# Interface mutations in an antibody Fv against a DUF5666 domain

The Fv covered a patch of strands, loops and C-terminal helix on a DUF5666 domain-containing protein from Ectothiorhodospiraceae, where acidic side chains lay among exposed tyrosines and a methionine. All structures and binding outcomes here were computational estimates, and none was measured.

Target: MRGTVTLFNSEDGVAAVETEHGEFTVLGIMDDDAVAVGDIITGDLESLDYQVMNNETRGVSLSVYVEDTELPLEEAEQKLQ

Starting Fv: VH: QVQLQESGPGLVKPSETLSLTCTVSGFPVSLFSLHWVRQAPGKGLEWLGVIRSKGRTYYNTPFTSRLTISVDTSKNQFSLKLSSVTAADTAVYYCARIYGGNFDHWGQGTLVTVSS VL: EIVLTQSPDFQSVTPKEKVTITCRASQSVFLALHWYQQKPDQSPKLLIKHGSTLASGIPSRFSGSGSGTDFTLTINSLEAEDAATYYCQQSYGKQKTFGQGTKLEIK

A model of the two together, with the target as the first chain:
């Protein structure tokens, strides 16, 4: 599944990714300097907890904690505040 | 300001139900994974369970038959019930939030003593 | 269940010295390993997340390293206020687990 990083809280290392379905997945990014807004992420964006995904834009693997999935934008925004 | 605070009776009789509430401010309880962790006197930290967004719960295996975690979104609270307690359940009980995979905020803890 | 084993259980340390605490996981947890400090009668405080990332507001004398099964917390130039119990915790599994703790005392 593909998604685009739409929001990123760099202080906490937490991103919101808009999936192909127009819903949002909130990820804790464990790797330093591994994502930015606009990056394309592939992986299992609809399963919770620890996942290994890919940042296609940067050509790297990501260790992520999937905090929540299938969120509307407003809830994803609240989680990243 | 994110804050969590435990409340409830400090003394519970054996075989009864331990009941605690965590009052949350600074974020809606419906949006985060909310956990209970306990610490027996002089012992280490023991994870008890979680309630996730949308109300799904997951409990530490030894507690699956005795533990209930629930949420009250109107009061911005979540709670713990542990049935059939014994002296082994005497501990400080913490509520905590996971954000990005780690516990970023903890309550102050409340001591619950199980004694006749 | 993922078991986290810390070493040492207890250490008496001199101010300004370097202190190293280890955490070994029974299976790989990748980077999903975090460190907490707990002072007497206080709640735990996050020090290090994701193996090596310093939490907000934590002094730079604290650092973390490792991935997979072997992790290290380092305190460079120990201060008296660092006397506490230190815990590792993994978030790889659905069941979260903590190490048994490492108590540091100042001597």
């Amino acid at each position: 599944m593909r998604g685009t990083v739409t929001l990123f809280n760099s202080e906490d290392g937490v991103a919101a990714v808009e999936t192909e379905h127009g819903e949002f997945t909130v990820l804790g990014i464990m790797d330093d300097d591994a994502v930015a807004v606009g990056d394309i992420i592939t992986g299992d964006l609809e399963s919770l907890d620890y996942q290994v995904m890919n940042n296609e834009t940067r050509g790297v693997s990501l260790s992520v904690y999937v905090e929540d999935t299938e969120l509307p934008l407003e809830e994803a925004e609240q989680k990243l505040q | 300001q994110v804050q969590l605070q435990e409340s409830g009776p400090g003394l519970v009789k054996p075989s009864e139900t331990l009941s605690l509430t965590c009052t949350v401010s600074g974020f809606p309880v419906s949006l985060f994974s909310l956990h209970w962790v306990r610490q027996a006197p002089g012992k280490g930290l023991e994870w008890l369970g979680v309630i996730r967004s949308k109300g799904r719960t997951y409990y530490n295996t030894p507690f699956t038959s005795r533990l209930t975690i629930s949420v009250d979104t109107s009061k911005n609270q979540f709670s713990l019930k542990l049935s059939s307690v014994t002296a082994a359940d005497t501990a400080v009980y913490y509520c905590a939030r996971i954000y990005g995979g780690n516990f970023d905020h903890w309550g102050q803890g409340t001591l619950v003593t199980v004694s006749s | 269940e993922i078991v986290l084993t810390q070493s040492p259980d207890f250490q008496s340390v001199t101010p300004k010295e370097k202190v190293t605490i280890t955490c070994r996981a029974s299976q790989s947890v990748f980077l999903a390993l975090h460190w907490y400090q707990q002072k007497p009668d206080q709640s735990p405080k996050l020090l290090i997340k994701h193996g090596s990332t310093l939490a907000s507001g934590i002094p730079s004398r604290f650092s973390g390293s490792g991935s997979g099964t072997d992790f290290t917390l380092t305190i460079n130039s120990l201060e008296a206020e660092d006397a506490a119990t230190y815990y590792c915790q993994q978030s790889y599994g659905k069941q979260k687990t903590f190490g048994q703790g490492t108590k540091l005392e100042i001597k």

Numbering is sequential along each chain. Fv residues are marked heavy or light, and all others belong to the target. Each mutant was made from, and compared with, the best design so far, called the incumbent.

## Light Y92I

Light Y92I was predicted to impair binding severely. Light Tyr92, in CDR-L3, had rested against target Tyr50, whereas the mutant could not be placed reliably. A branched aliphatic group was probably a poor substitute for the ring.

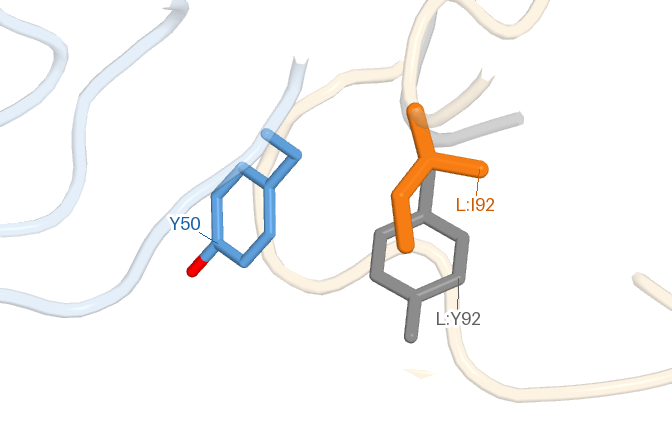
Light Y92I beside target Tyr50, with the old side chain gray, the new one orange and the target residue blue. The close-ups each come from a single predicted structure, whose polar contacts are dashed; only those that persist from model to model count as bonds in the text.

## Light Y92F

Light Y92F was inferior by the score. Phenylalanine retained the ring that had met Tyr50, yet the pose became uncertain. This suggested a role for the hydroxyl, although the contacts did not reveal one.

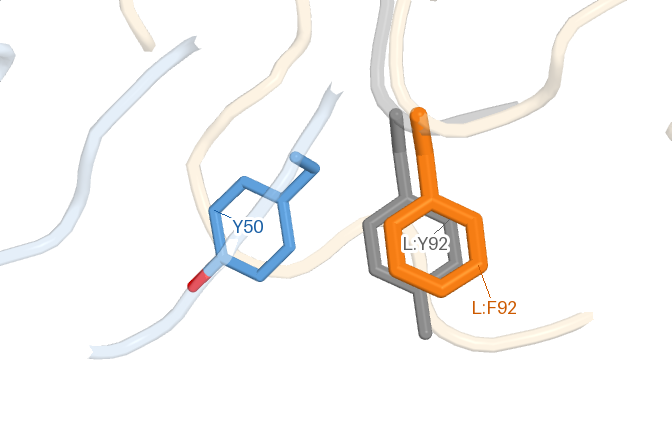
Light Y92F beside target Tyr50.

## Heavy L31D/G100V

Heavy L31D/G100V scored as far inferior. Heavy Leu31 (CDR-H1) had lain against Glu75 and Gln78 in the helix, and the backbone of heavy Gly100 (CDR-H3) had hydrogen-bonded to Glu67. No dependable pose emerged. Repulsion from Glu75 and crowding by valine were both plausible causes.

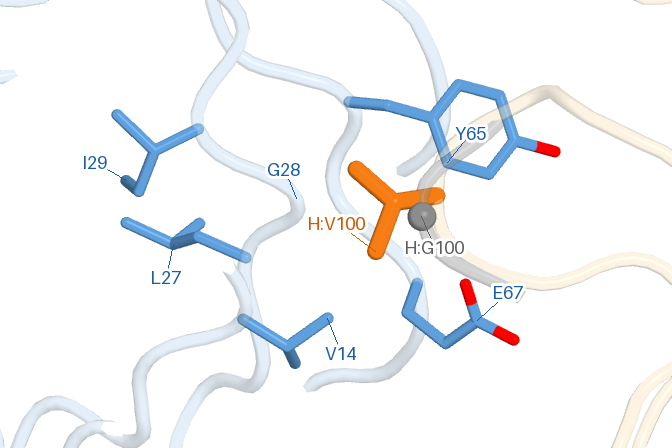
Heavy G100V laid onto the earlier pose, among target Val14, Gly28, Ile29, Tyr65 and Glu67.

## Heavy Y99R

Heavy Y99R was predicted to improve binding greatly and became the incumbent. This CDR-H3 tyrosine had leaned on Asp12, Val14, Glu67 and Lys79. Arginine kept the Val14 contact and a hydrogen bond to the Lys79 backbone while forming salt bridges with Asp12 and Glu67, so its charge apparently suited these acids. Elsewhere, salt bridges appeared from heavy Lys54 to Asp68 and from light Lys94 to Asp49.

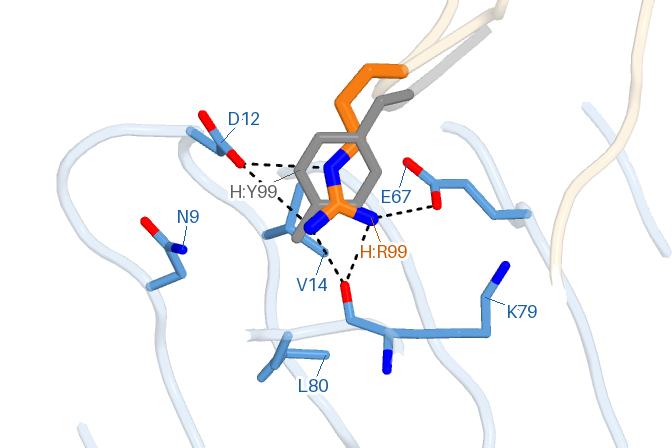
Heavy Y99R among target Asp12, Val14, Glu67 and Lys79.

## Heavy L31V

By the score, heavy L31V was inferior. Valine preserved leucine's helix contacts and also touched Lys79, but the salt bridge from heavy Lys54 to Asp68 disappeared. Branching close to the backbone may have disturbed the neighboring loop.

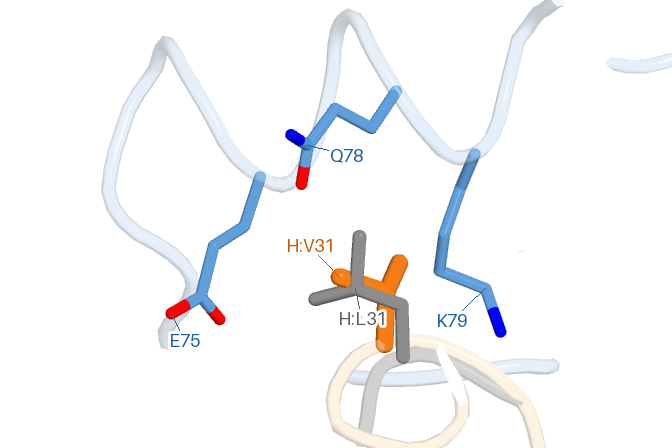
Heavy L31V against target Glu75, Gln78 and Lys79.

## Heavy L31I/light L31V

Heavy L31I/light L31V was predicted to impair binding. Heavy Ile31 met the helix as valine had, and heavy Lys54 again lost Asp68. In CDR-L1, light Leu31 had touched Met30 and Asp31, while the shorter light Val31 reached only Met30. The two effects could not be separated.

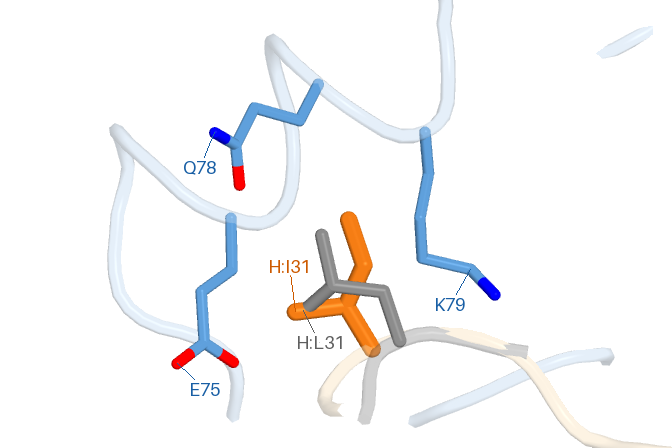
Heavy L31I against target Glu75, Gln78 and Lys79.

## Light L31I

Light L31I left predicted binding essentially unchanged and was not retained. Isoleucine stayed on Met30 and exchanged Asp31 for Ser63, while light Lys49 lost its hydrogen bond to the Asp12 backbone. Either isomer seemed an adequate nonpolar partner for the methionine.

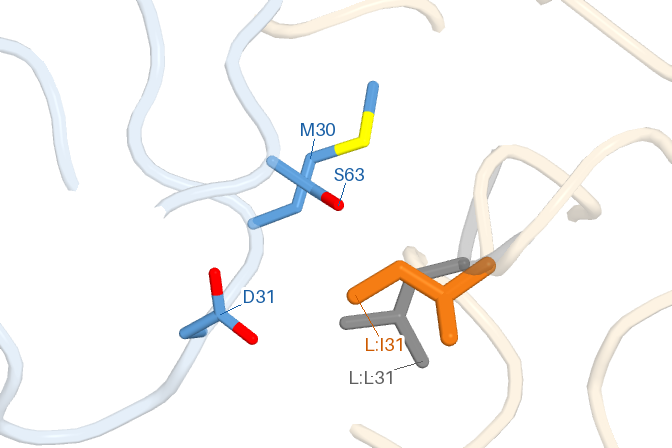
Light L31I near target Met30, Asp31 and Ser63.

## Heavy R99Y/light K94S

Heavy R99Y/light K94S was markedly inferior by the score. The restored tyrosine could not form arginine's salt bridges to Asp12 and Glu67, and light Ser94 only grazed Asp49, the lysine's former partner. Heavy Lys54 also lost Asp68. The earlier single mutation implicated the loss of arginine, leaving serine's share unknown.

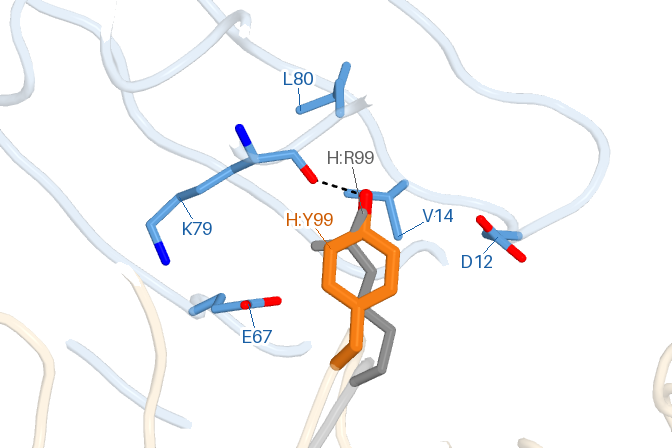
Heavy R99Y among target Asp12, Val14, Glu67 and Lys79.

## Heavy G101M

A large impairment of binding was predicted for heavy G101M. Heavy Gly101, in CDR-H3, had only brushed Tyr65, and with methionine the Fv had no well-defined placement. The long side chain probably exceeded the available space.

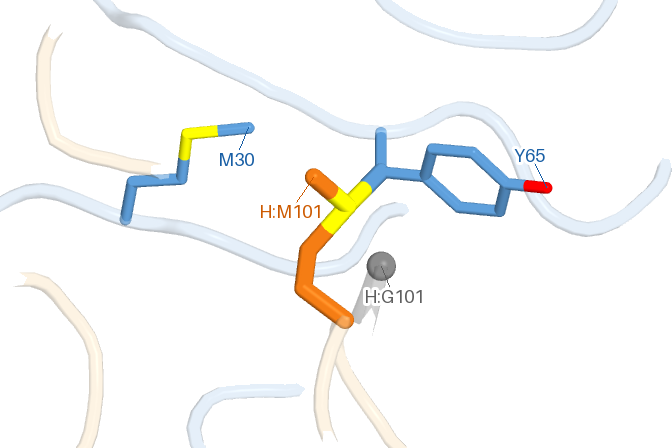
Heavy G101M near target Met30 and Tyr65.

## Heavy S53K/light Y92V

Heavy S53K/light Y92V scored as greatly inferior. Heavy Ser53 (CDR-H2) had hydrogen-bonded to Asp68, whereas lysine scarcely reached Glu11. Light Val92 found no stable replacement for the Tyr50 contact. The Fv shifted and lost salt bridges from heavy Lys54, heavy Arg99 and light Lys94, with neither mutation separately accountable.

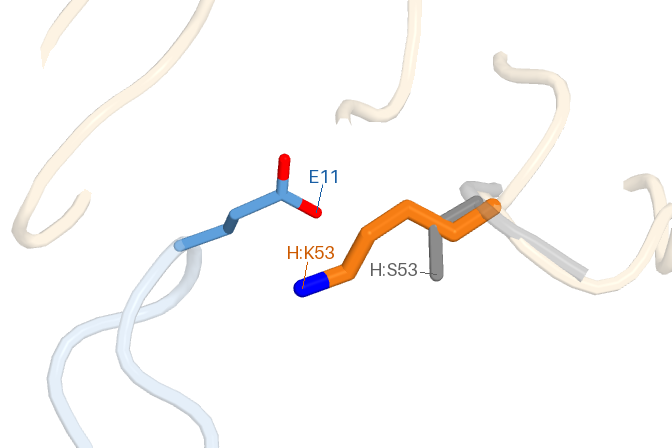
Heavy S53K near target Glu11, with the old binder laid onto the new pose.

## Heavy S53T/G101A

Heavy S53T/G101A was superior by the score, and both mutations were carried forward. Threonine kept serine's hydrogen bond and also nestled against Asp68, while alanine settled onto Tyr65, which glycine had hardly reached. Heavy Arg99 traded its Glu67 salt bridge for hydrogen bonds to the backbones of Leu80 and Gln81, and light Ser91 left Tyr65. Each added methyl group may have filled a small gap, but neither was tested alone.

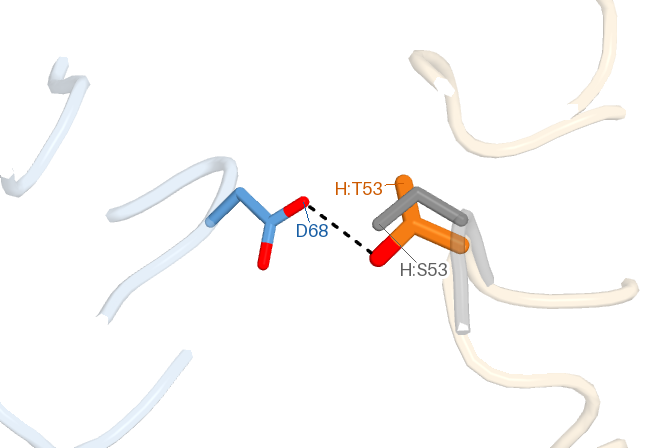
Heavy S53T beside target Asp68.

## Heavy R99N

Heavy R99N was predicted to impair binding sharply. Arginine had paired with Asp12, touched Val14 and hydrogen-bonded to the backbones of Lys79, Leu80 and Gln81. Asparagine managed only a hydrogen bond to Asp12, presumably lacking both reach and charge.

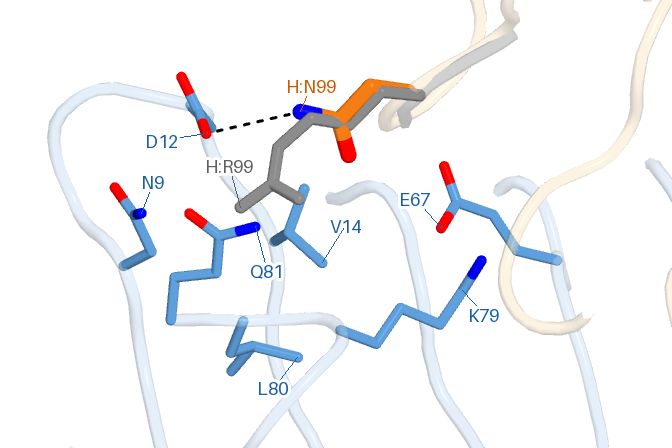
Heavy R99N among target Asp12, Val14, Lys79, Leu80 and Gln81.

## Heavy G100Q

By the score, heavy G100Q was far inferior. Glutamine kept glycine's backbone bond to Glu67 and added hydrogen bonds to the backbones of Asp12, Gly13 and Ile29. Heavy Arg99 regained Glu67 but lost Leu80 and Gln81 and approached the like-charged Lys79, while light Leu31 left Met30. Accommodating a side chain here apparently cost more than the new contacts returned.

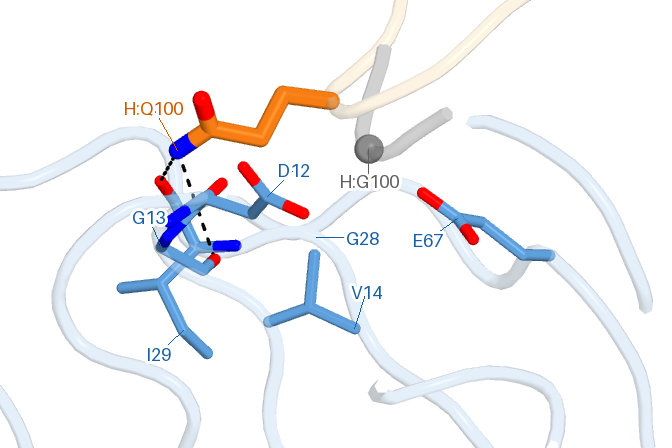
Heavy G100Q among target Asp12, Gly13, Gly28, Ile29 and Glu67.

## Light A32I

For light A32I, the prediction was severely impaired binding. Light Ala32, in CDR-L1, had sat against Met30, and the mutant gave no trustworthy pose. Isoleucine was probably too bulky for so close an approach.

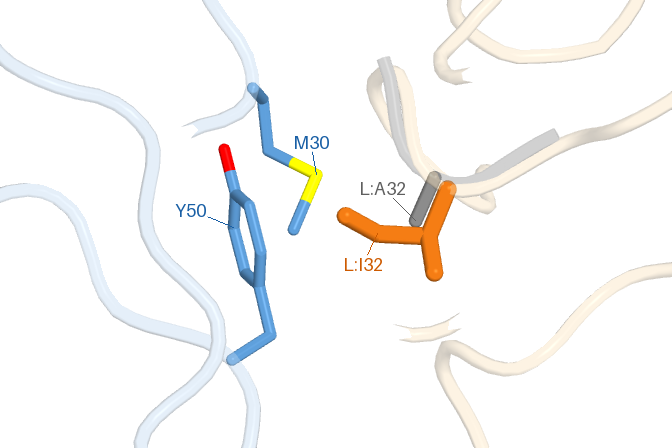
Light A32I near target Met30 and Tyr50.

## Heavy L31N

Heavy L31N was much inferior by the score. The backbone hydrogen bond to Lys79 survived, but leucine's packing along Glu75, Gln78 and Lys79 vanished. Heavy Phe32 also lost Lys79, and light Lys94 lost Asp49. This polar helix seemed to prefer a nonpolar partner for the carbon stems of its side chains.

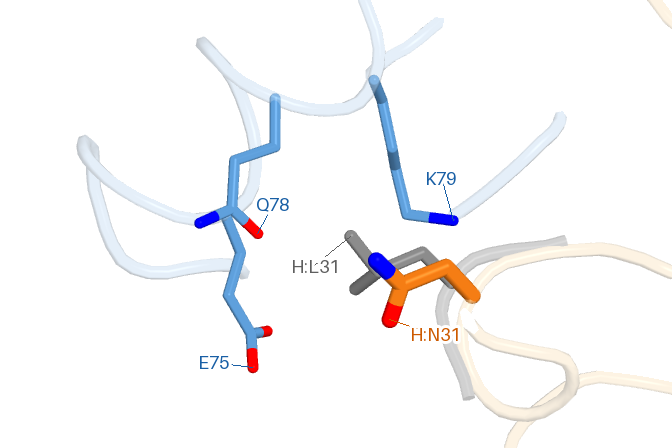
Heavy L31N near target Glu75, Gln78 and Lys79.

## Light F30D

Light F30D was predicted to improve binding and became the incumbent. The CDR-L1 phenylalanine had simply rested on Tyr50. Aspartate maintained that contact and hydrogen-bonded to Tyr50 and Ser63, whose hydroxyls plausibly favored an acceptor. Heavy Ala101 also gained Met30, and light Ser91 and light Lys96 closed against Tyr65.

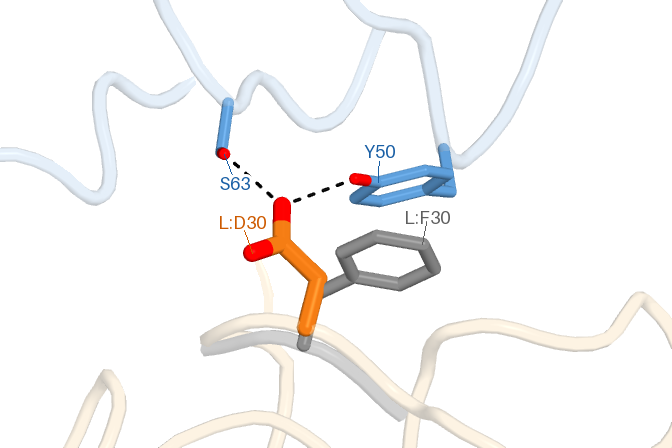
Light F30D beside target Tyr50 and Ser63.

## Heavy T53H/light L31Y

Heavy T53H/light L31Y scored as far inferior. Histidine kept threonine's interactions with Asp68 and reached Leu71, while light Tyr31 held Met30 but not Asp31. Heavy Lys54 lost its salt bridge, heavy Ala101 left Met30, and light His50 lost its hydrogen bond to the Met30 backbone. Either larger side chain could have displaced its neighbors.

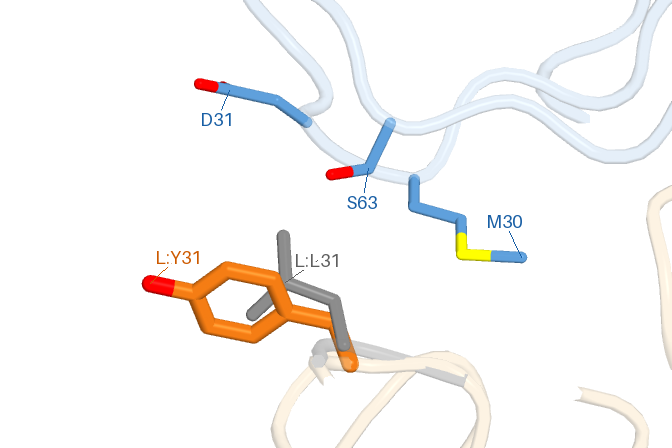
Light L31Y near target Met30, Asp31 and Ser63.

## Heavy R99N in the light F30D background

Repeated on this incumbent, heavy R99N was again predicted to impair binding greatly. Arginine's salt bridge and hydrogen bonds gave way to glancing contact with Asp12, Val14 and Glu67, and other contacts were lost at Met30 and Tyr65. Light Asp30 evidently did not compensate.

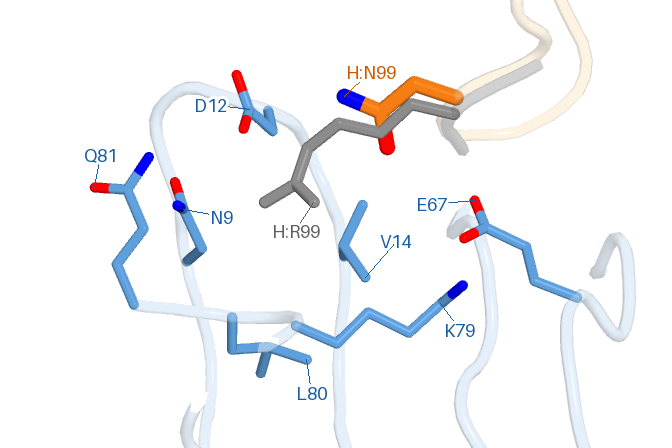
Heavy R99N among target Asp12, Val14, Glu67 and Lys79 to Gln81.

## Heavy S53T/Y99R/G101A with light F30D

The best design overall combined these mutations. It was far superior to the starting Fv by the score, and its interface was modelled with confidence.

Final Fv: VH: QVQLQESGPGLVKPSETLSLTCTVSGFPVSLFSLHWVRQAPGKGLEWLGVIRTKGRTYYNTPFTSRLTISVDTSKNQFSLKLSSVTAADTAVYYCARIRGANFDHWGQGTLVTVSS VL: EIVLTQSPDFQSVTPKEKVTITCRASQSVDLALHWYQQKPDQSPKLLIKHGSTLASGIPSRFSGSGSGTDFTLTINSLEAEDAATYYCQQSYGKQKTFGQGTKLEIK

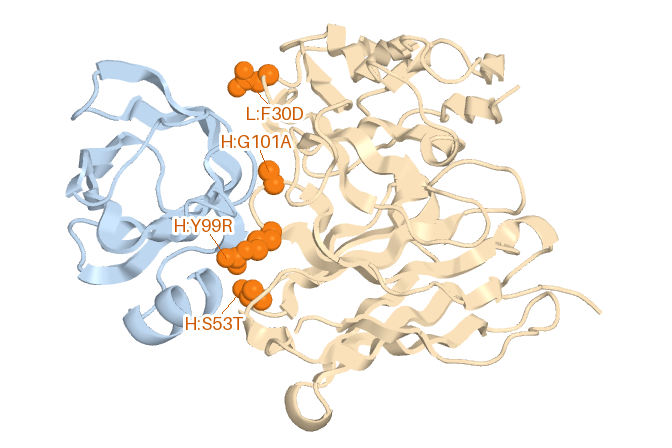
The final complex, with the target pale blue, the Fv pale orange and side chains differing from the start as orange spheres.

The predictions favored a long, positive side chain at heavy 99, where arginine linked Asp12 to the target's C-terminal backbone, with other basic residues facing Asp49 and Asp68. They preferred leucine at heavy 31 against the helix and, around Tyr50, tyrosine at light 92 and a hydrogen-bond acceptor, aspartate, at light 30. Leucine or isoleucine served at light 31 beside Met30.

Close approaches favored small residues: glycine at heavy 100, alanine at light 32, and threonine at heavy 53 together with alanine at heavy 101. The changes to avoid, as predicted, were bulk at these sites, loss of the arginine, replacement of light Tyr92, and polar or β-branched residues at heavy 31.